A nanobody against an actinomycete rhodanese-related sulfurtransferase

The starting design was a 126-residue nanobody that lay across helices and loops of a rhodanese-related sulfurtransferase from Actinomycetes, meeting it mainly through CDR2 and CDR3. All structures and effects on binding described here were computed predictions, not laboratory measurements.

Target sequence: MTDREPNALDGLVNLRDLGGLPTEGEKTTRPGVLYRSDAPHAGDRVPEGMPQWPPKAVVDLRDTVEEEEREHPLAWSSSVHRIPVMEDLRSGAGRGTSLSLRALYEYLLDGASKRLLEVFRVAVDTEGPVLIHCAAGKDRTGVACALLMRAAGVRSDAVVADYVRTDRNMQHVLQRLDVSPVLPPGVEEAAVDELISAPAAAMEAVLARLDEHQGGAAGWLLAHGASRNEITRWQQRFLSTPE

Starting nanobody: QVQLQESGGGLVQAGGSLTLSCAVSGLKSSYIIVGWFRQAPGKEREFVAAILVDIGFTYYTDSVKGRFTISRDNAKNTVFLQMNSLKPEDTAVYYCAAPRVHDLSLPFVFTKNAYWGQGTQVTVSS

Predicted structure:
Amino acid sequence: MTDREPNALDGLVNLRDLGGLPTEGEKTTRPGVLYRSDAPHAGDRVPEGMPQWPPKAVVDLRDTVEEEEREHPLAWSSSVHRIPVMEDLRSGAGRGTSLSLRALYEYLLDGASKRLLEVFRVAVDTEGPVLIHCAAGKDRTGVACALLMRAAGVRSDAVVADYVRTDRNMQHVLQRLDVSPVLPPGVEEAAVDELISAPAAAMEAVLARLDEHQGGAAGWLLAHGASRNEITRWQQRFLSTPE
Amino acid sequence: QVQLQESGGGLVQAGGSLTLSCAVSGLKSSYIIVGWFRQAPGKEREFVAAILVDIGFTYYTDSVKGRFTISRDNAKNTVFLQMNSLKPEDTAVYYCAAPRVHDLSLPFVFTKNAYWGQGTQVTVSS
Repeated sequence: MTDREPNALDGLVNLRDLGGLPTEGEKTTRPGVLYRSDAPHAGDRVPEGMPQWPPKAVVDLRDTVEEEEREHPLAWSSSVHRIPVMEDLRSGAGRGTSLSLRALYEYLLDGASKRLLEVFRVAVDTEGPVLIHCAAGKDRTGVACALLMRAAGVRSDAVVADYVRTDRNMQHVLQRLDVSPVLPPGVEEAAVDELISAPAAAMEAVLARLDEHQGGAAGWLLAHGASRNEITRWQQRFLSTPE
Repeated sequence: QVQLQESGGGLVQAGGSLTLSCAVSGLKSSYIIVGWFRQAPGKEREFVAAILVDIGFTYYTDSVKGRFTISRDNAKNTVFLQMNSLKPEDTAVYYCAAPRVHDLSLPFVFTKNAYWGQGTQVTVSS
């Protein structure tokens, strides 16, 4: 299997199953429960190698944009949940702050708790695979998936390792989004590289913030309105017994 | 259809100030990025500043940090570039731009298919 083919752009390029990840306990994550990806397009090739496709539910984290009035490409086969995680962040909370992935991710955790709880509930309540995606499947998807994975006890290093896998896919993601990364004069090359990459340090900051919360990621969910029953059901759903 | 129109350019003496405006039409409410670029005679177009509209995150090229401020009028879909302590090397045609892809992971990446304004001339005399 090659990592890159000329025809790879006719389907999802950042898709993966979050099964088989190690946890802090004895269990691993179950395949066929939580998927992540870049945004599906109409006419995308059916992916191979997924335990089940299409997913039972899709969580689309993208903002409501003017050109996004078309039906979701998977709406014929999946229950689509539009949960725009940036919508509640309109209060100018970023004023005076320079844009960085760390700042963006902390802003998402601090300001998108209602939407992130909705994402969690779709994952808990769906009997079948749930796909979470944004445009690239990197930042908003990464924060949401980190929350769900840490709430189930997936090891921090495994969460980071999964997050950084996106980095090798970013050229194909940019091509599918019809975005050519043109570095404007006067913008430092390192700053642009960070924003179009999946640097470990950005996800490590998210995990530090979740782990420092009373009760960790599960505690964060409880503090924002999840029930203990929902946390237990998520763990039962996402964690396997040895098979 | 998205359209961008700059205004506010003109002639100003070194040390002076000028405010540029970029009127953005054809957008529905969303998280978008608007940027300012400039092109001096005989030079390539260069990035000046950008704002993630509504949220308010900003980015500035080093040569304008502390002198220029990008902001938005929430009521009017207008982005401003306040330029203070102007220098002759700030002389350029200034363009506002918005990318066609509105994803937070790509705030500084403008495609060749970005929406561009017509430009407004700023001339700083010594």

Residues were numbered sequentially along each chain, without an antibody numbering scheme. In CDR2, D54, I55 and T58 made backbone hydrogen bonds with the target loop between G92 and L99, while F57 rested against that loop and target A103, L104 and Y107. In CDR3, D103 formed a salt bridge with target R140, and S105 hydrogen-bonded to target D139. The nonpolar run from binder L106 to V109 covered target residues including L99, L174, V179, L195 and I196. Framework F37, E46 and F47 met the target around P184 and P185, and Y31 of CDR1 touched target D63 and M86.

The first variant combined L27P and G56L, which seemed to lower predicted affinity. Binder L27, in CDR1, had made no consistent contact, and G56, in CDR2, had only grazed target G94 and R95. The variant could not be placed reliably on the target. Proline restricts the backbone and leucine needs more room than glycine, so either might have disturbed its loop. The starting design remained the parent sequence, the one on which further mutations were made.

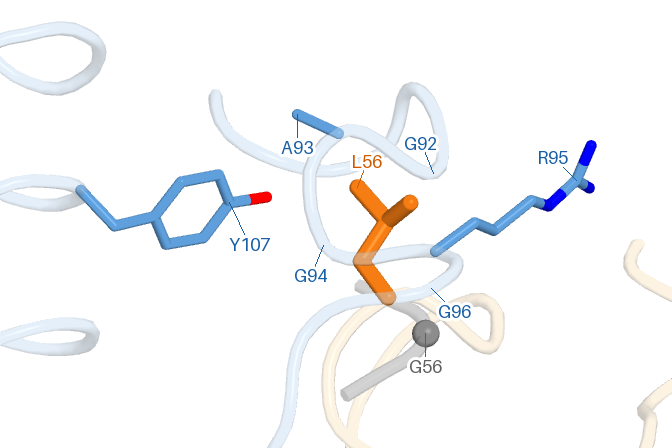
G56L, overlaid on the earlier pose near target G94 and R95, with the old side chain gray, the new one orange and target residues blue. Only one of the repeated predictions is pictured each time, with dashes for its possible hydrogen bonds; only those that persist from model to model count as bonds in the text.

When CDR3 was edited by L104I and F108L, the nanobody was predicted to bind more strongly. Binder I104 kept the leucine's contact with target M86 and also reached target L104 and R140. Binder L108 stayed against target L195 but exchanged target L99 for V192. The reshaped nonpolar side chains may have fitted these surfaces better, although neither could be credited alone. Both entered the parent sequence.

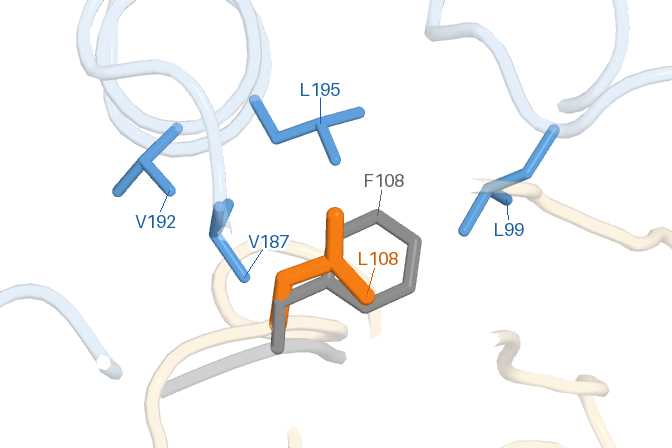
F108L among target L99, V187, V192 and L195.

Between the parent sequence and a variant carrying D54G and I55P, the better predicted binder was the variant. In CDR2, G54 gave up the aspartate's side-chain contacts with target S91 but retained backbone hydrogen bonds to S91 and G92. Binder P55 lay against target Y107 as isoleucine had, while its backbone partners shifted from A93 and G94 to G94 and R95. A flexible glycine beside a rigid proline may have suited the turn needed to follow this target loop. The pair was carried forward.

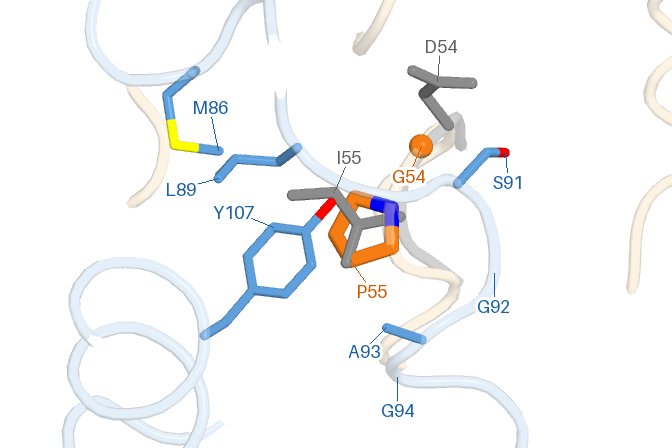
D54G and I55P beside target S91, G92, G94 and Y107.

Under F57I and V101L, predicted binding was far worse. Binder F57 had spread across target G94, T97, L99, A103, L104 and Y107, and V101 in CDR3 had touched target V179. No dependable arrangement emerged for the variant, so its new contacts were unknown. Isoleucine, which branches close to the backbone, may have fitted poorly where the ring had been, or the longer leucine may have crowded its site. Neither mutation was kept.

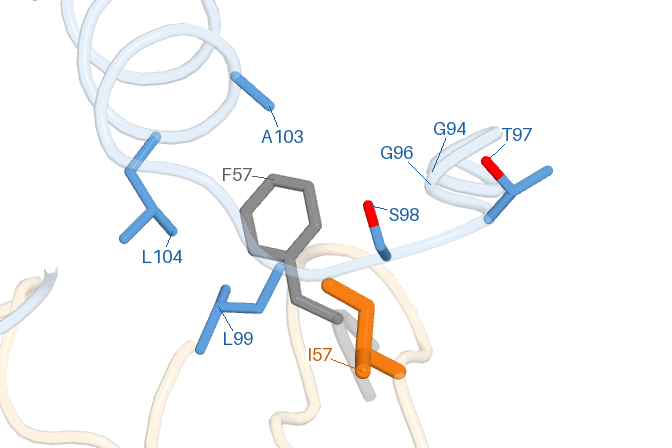
F57I with target T97, L99, A103 and L104.

I104R appeared to leave predicted affinity about where it was. The binder's isoleucine had touched target M86 and L104, whereas arginine found no lasting partner. Binder F57 also lost target L104, and binder D103 lost target A135. These losses did not explain the unchanged outcome, though they suggested that packing by I104 was dispensable. The parent sequence kept isoleucine.

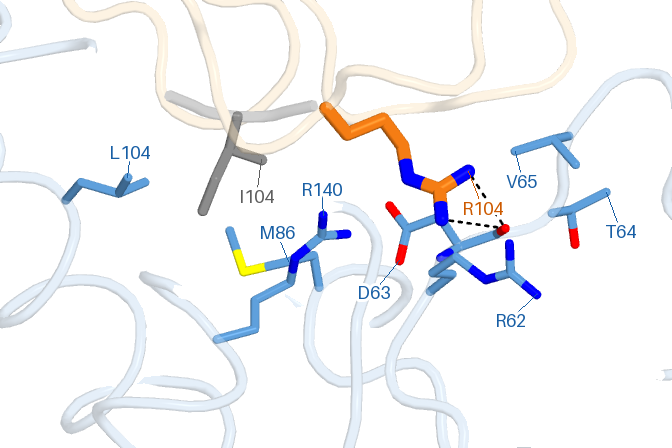
I104R near target D63, M86, L104 and R140.

With N113S, the nanobody was expected to bind about as strongly as before. Binder N113, late in CDR3, had only brushed target D178, and serine made no persistent contact. Although binder F47 and Y59 lost contacts with target G186 and E188, one small neutral polar residue apparently served as well as another at this edge. The mutation was not adopted.

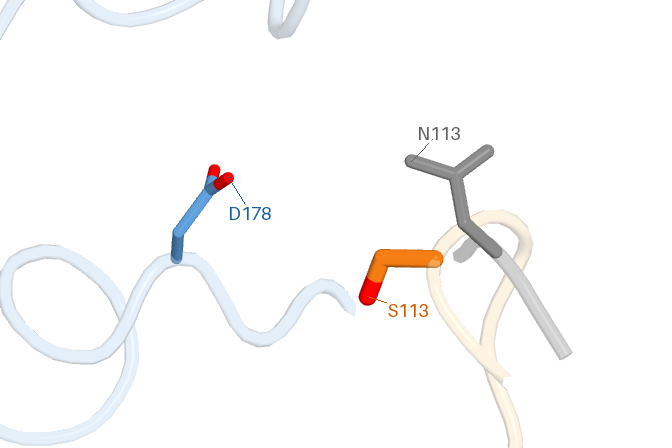
N113S beside target D178.

Of the parent sequence and the S105I variant, neither was clearly the better predicted binder. Binder S105 had hydrogen-bonded to target D139. Isoleucine instead lay against target L101, D139 and L195, while binder P107 lost its contact with L195. New nonpolar packing may have roughly repaid the lost interactions at this partly charged, partly hydrophobic site. Serine stayed.

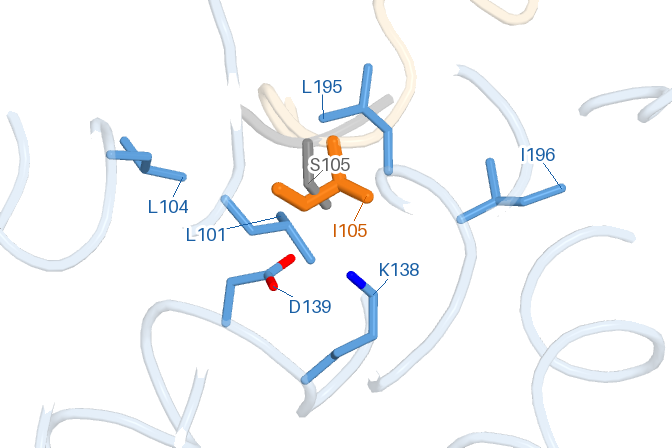
S105I among target L101, K138, D139 and L195.

Under Y31W and L106R, modelled binding was worse. In CDR1, Y31 had rested on target M86, but the larger tryptophan only skimmed target D63, and nearby binder S29 lost its hydrogen bond to D63. In CDR3, R106 kept the contact with target L174 and added I196, which brought a charged side chain against hydrophobic ones. That mismatch or the disturbance of CDR1 could have been responsible, and both mutations were dropped.

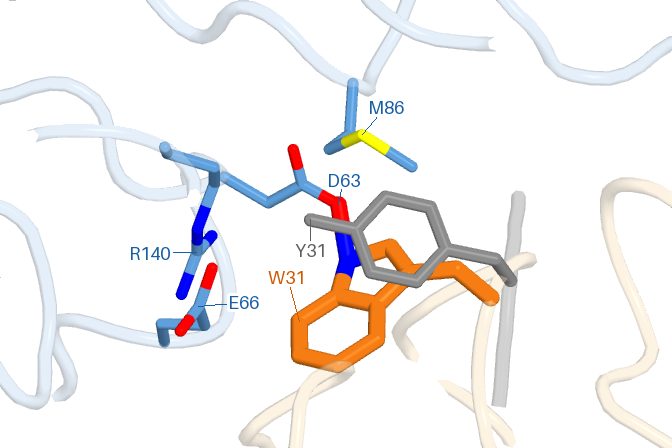
Y31W near target D63, E66, M86 and R140.

D103L, in CDR3, seemed to raise predicted affinity. The aspartate had touched target A135 and formed a salt bridge with R140, but it also sat close to the target's acidic E66 and D139. Leucine made no stable contact of its own. Elsewhere, binder H102 gained target E66 and binder S30 gained E87, while binder S29 and Y31 lost their contacts with D63 and M86. Relief of charge repulsion plausibly outweighed the salt bridge, whose value depends on all the charges around it. L103 joined the parent sequence.

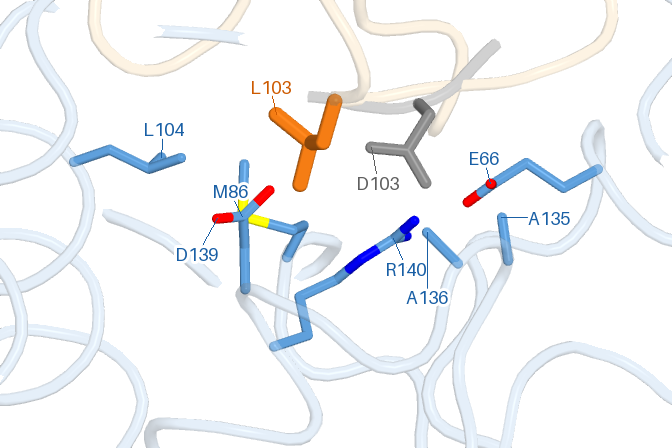
D103L with target E66, A135, D139 and R140.

Once edited by N113D, the nanobody was predicted to bind less strongly. The asparagine's glancing contact with target D178 disappeared, and framework F37 and E46 came away from target P184 and P185, despite new CDR3 contacts with target K138 and D139. Since serine had lost the same glancing contact without evident cost, a negative charge near D178 was the likelier cause. The parent sequence was unchanged.

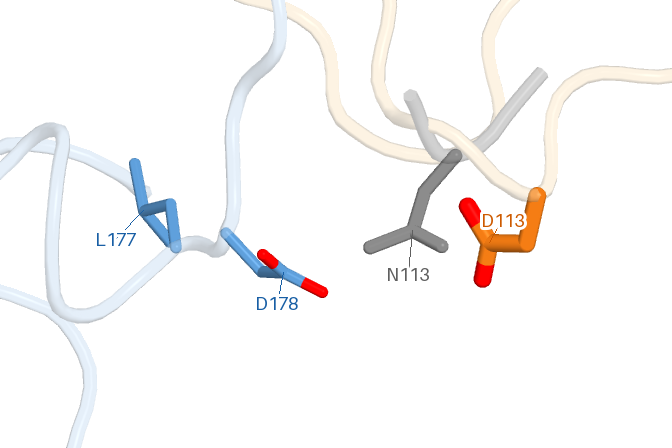
N113D beside target L177 and D178.

When a variant carrying T111S and N113Y was compared with the parent sequence, the parent was the better predicted binder. Binder T111 had leaned on target S180 and hydrogen-bonded to its backbone, and N113 had lain at the fringe of target D178. Neither replacement held a contact, and binder F37 lost target P184, although CDR1 gained contacts with target D63 and M86. Threonine's methyl group may have helped to position its hydroxyl, but the bulky tyrosine could also have been at fault. Both were set aside.

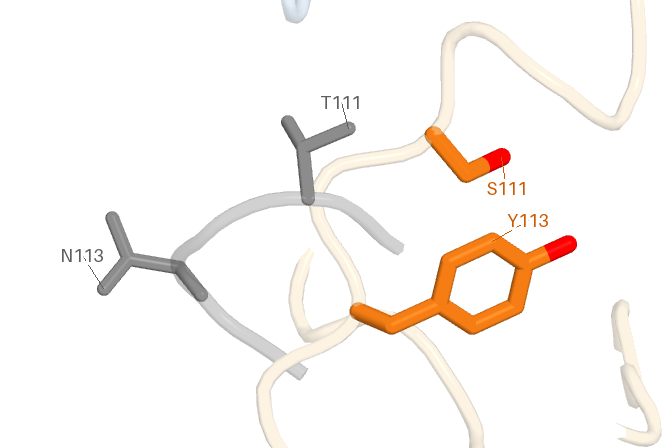
T111S and N113Y, with the earlier binder overlaid on the new pose and no target residue close enough to draw.

Under P55V, computed binding was far worse. Valine preserved the contact with target Y107 and the backbone hydrogen bonds to A93 and G94, lost the one to R95, and added a contact with target L89. With further contacts gained elsewhere, these changes hardly accounted for so large a decline. Proline's value may have lain in holding CDR2 in shape, which would also fit its earlier replacement of isoleucine. P55 was retained.

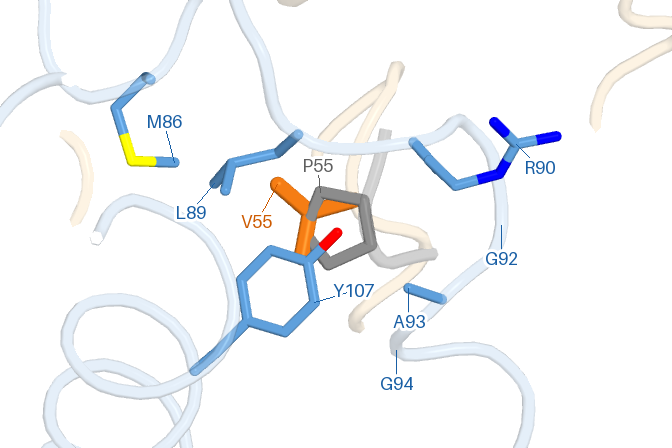
P55V among target L89, A93, G94 and Y107.

L108Y appeared to leave predicted affinity higher. Binder L108 had sat against target L183 and V192, whereas tyrosine only lightly met V192 and L195, and the whole nanobody shifted. Binder S29 gained a hydrogen bond to target E87, and binder Y31 and P55 reached target M86, while framework contacts with target P184 and P185 were lost. The benefit may therefore have come from the new seating more than from the ring's own contacts. Y108 was carried forward.

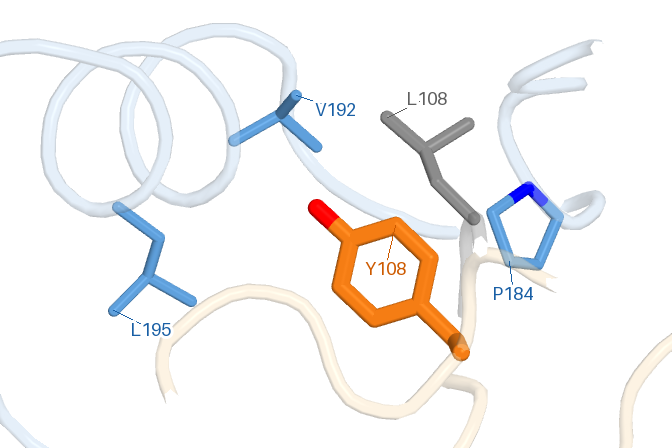
L108Y near target P184, V192 and L195, with the earlier binder overlaid on the new pose.

With S105E, the nanobody was expected to bind far less strongly. In this parent sequence, binder S105 hydrogen-bonded to target K138, D139 and the backbone of L195. Glutamate lost those bonds and placed its negative charge next to D139, and binder T58 lost its backbone pairing with target L99. Because isoleucine had been tolerated here in an earlier parent, repulsion seemed a better explanation than size alone. Serine was kept.

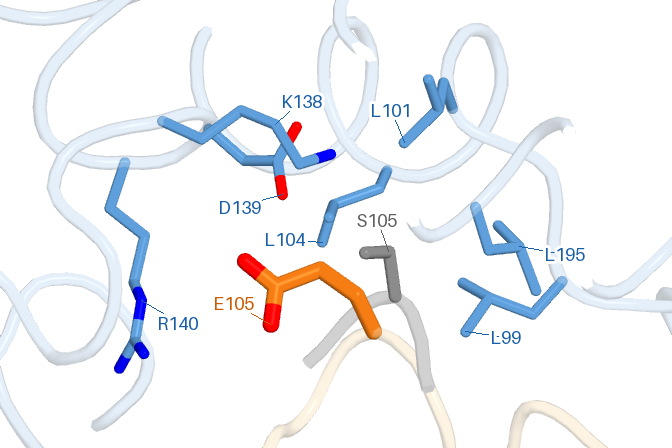
S105E with target K138, D139, R140 and L195.

Of the parent sequence and the Y108T variant, the stronger modelled binder was the parent. Threonine traded the tyrosine's light contacts with target V192 and L195 for an equally light one with P184, and binder H102 lost target V65. The contacts explained little, but a short polar side chain may have been unable to support the seating that tyrosine allowed. Y108 remained.

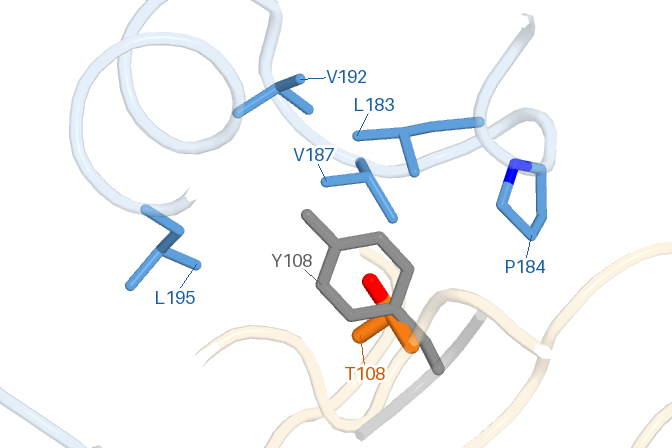
Y108T near target L183, P184, V192 and L195.

Under F57M, predicted binding was better. Methionine kept this CDR2 position against target L99, A103 and L104 while giving up the ring's contacts with T97 and Y107. Its flexible, unbranched chain may have adapted more comfortably to the hydrophobic centre of the patch. Isoleucine would have lacked that freedom, although it had been tried only alongside V101L. M57 was adopted.

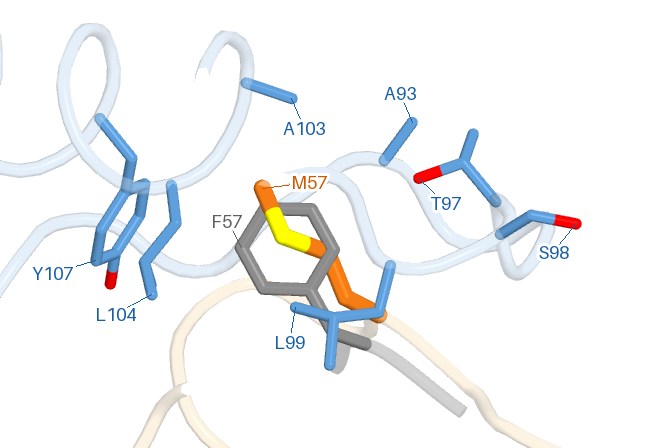
F57M among target T97, L99, A103, L104 and Y107.

This variant was the best design overall and was predicted to bind far better than the start, with a confidently modelled interface. It differed from the starting nanobody by D54G, I55P, F57M, D103L, L104I and F108Y.

Final nanobody: QVQLQESGGGLVQAGGSLTLSCAVSGLKSSYIIVGWFRQAPGKEREFVAAILVGPGMTYYTDSVKGRFTISRDNAKNTVFLQMNSLKPEDTAVYYCAAPRVHLISLPYVFTKNAYWGQGTQVTVSS

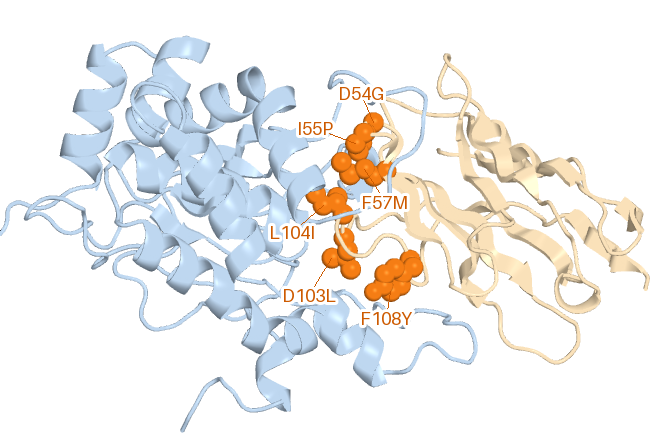
The final complex, with the target pale blue, the binder pale orange and side chains that differ from the start as orange spheres.

The predictions favored a binder whose CDR2 followed the target's G92 to L99 loop backbone to backbone, through G54 and T58. They preferred proline at binder position 55, against target M86 and Y107, and methionine at 57, against target L99, A103 and L104. In CDR3 they favored an uncharged residue at 103, with H102 engaging target D63 and E66 and S105 hydrogen-bonding to target K138 and D139. Binder I104, L106, P107 and V109 supplied nonpolar packing, although 104 tolerated arginine and 105 tolerated isoleucine. Tyrosine was preferred to leucine or threonine at 108, where it finally lay against target L183 and L195.

The clearest things to avoid were acidic side chains at binder positions 103, 105 and 113, each near a target carboxylate, and valine in place of P55. The pairs L27P with G56L, F57I with V101L, Y31W with L106R, and T111S with N113Y were also predicted to weaken binding, though in none could the loss be assigned to a single mutation.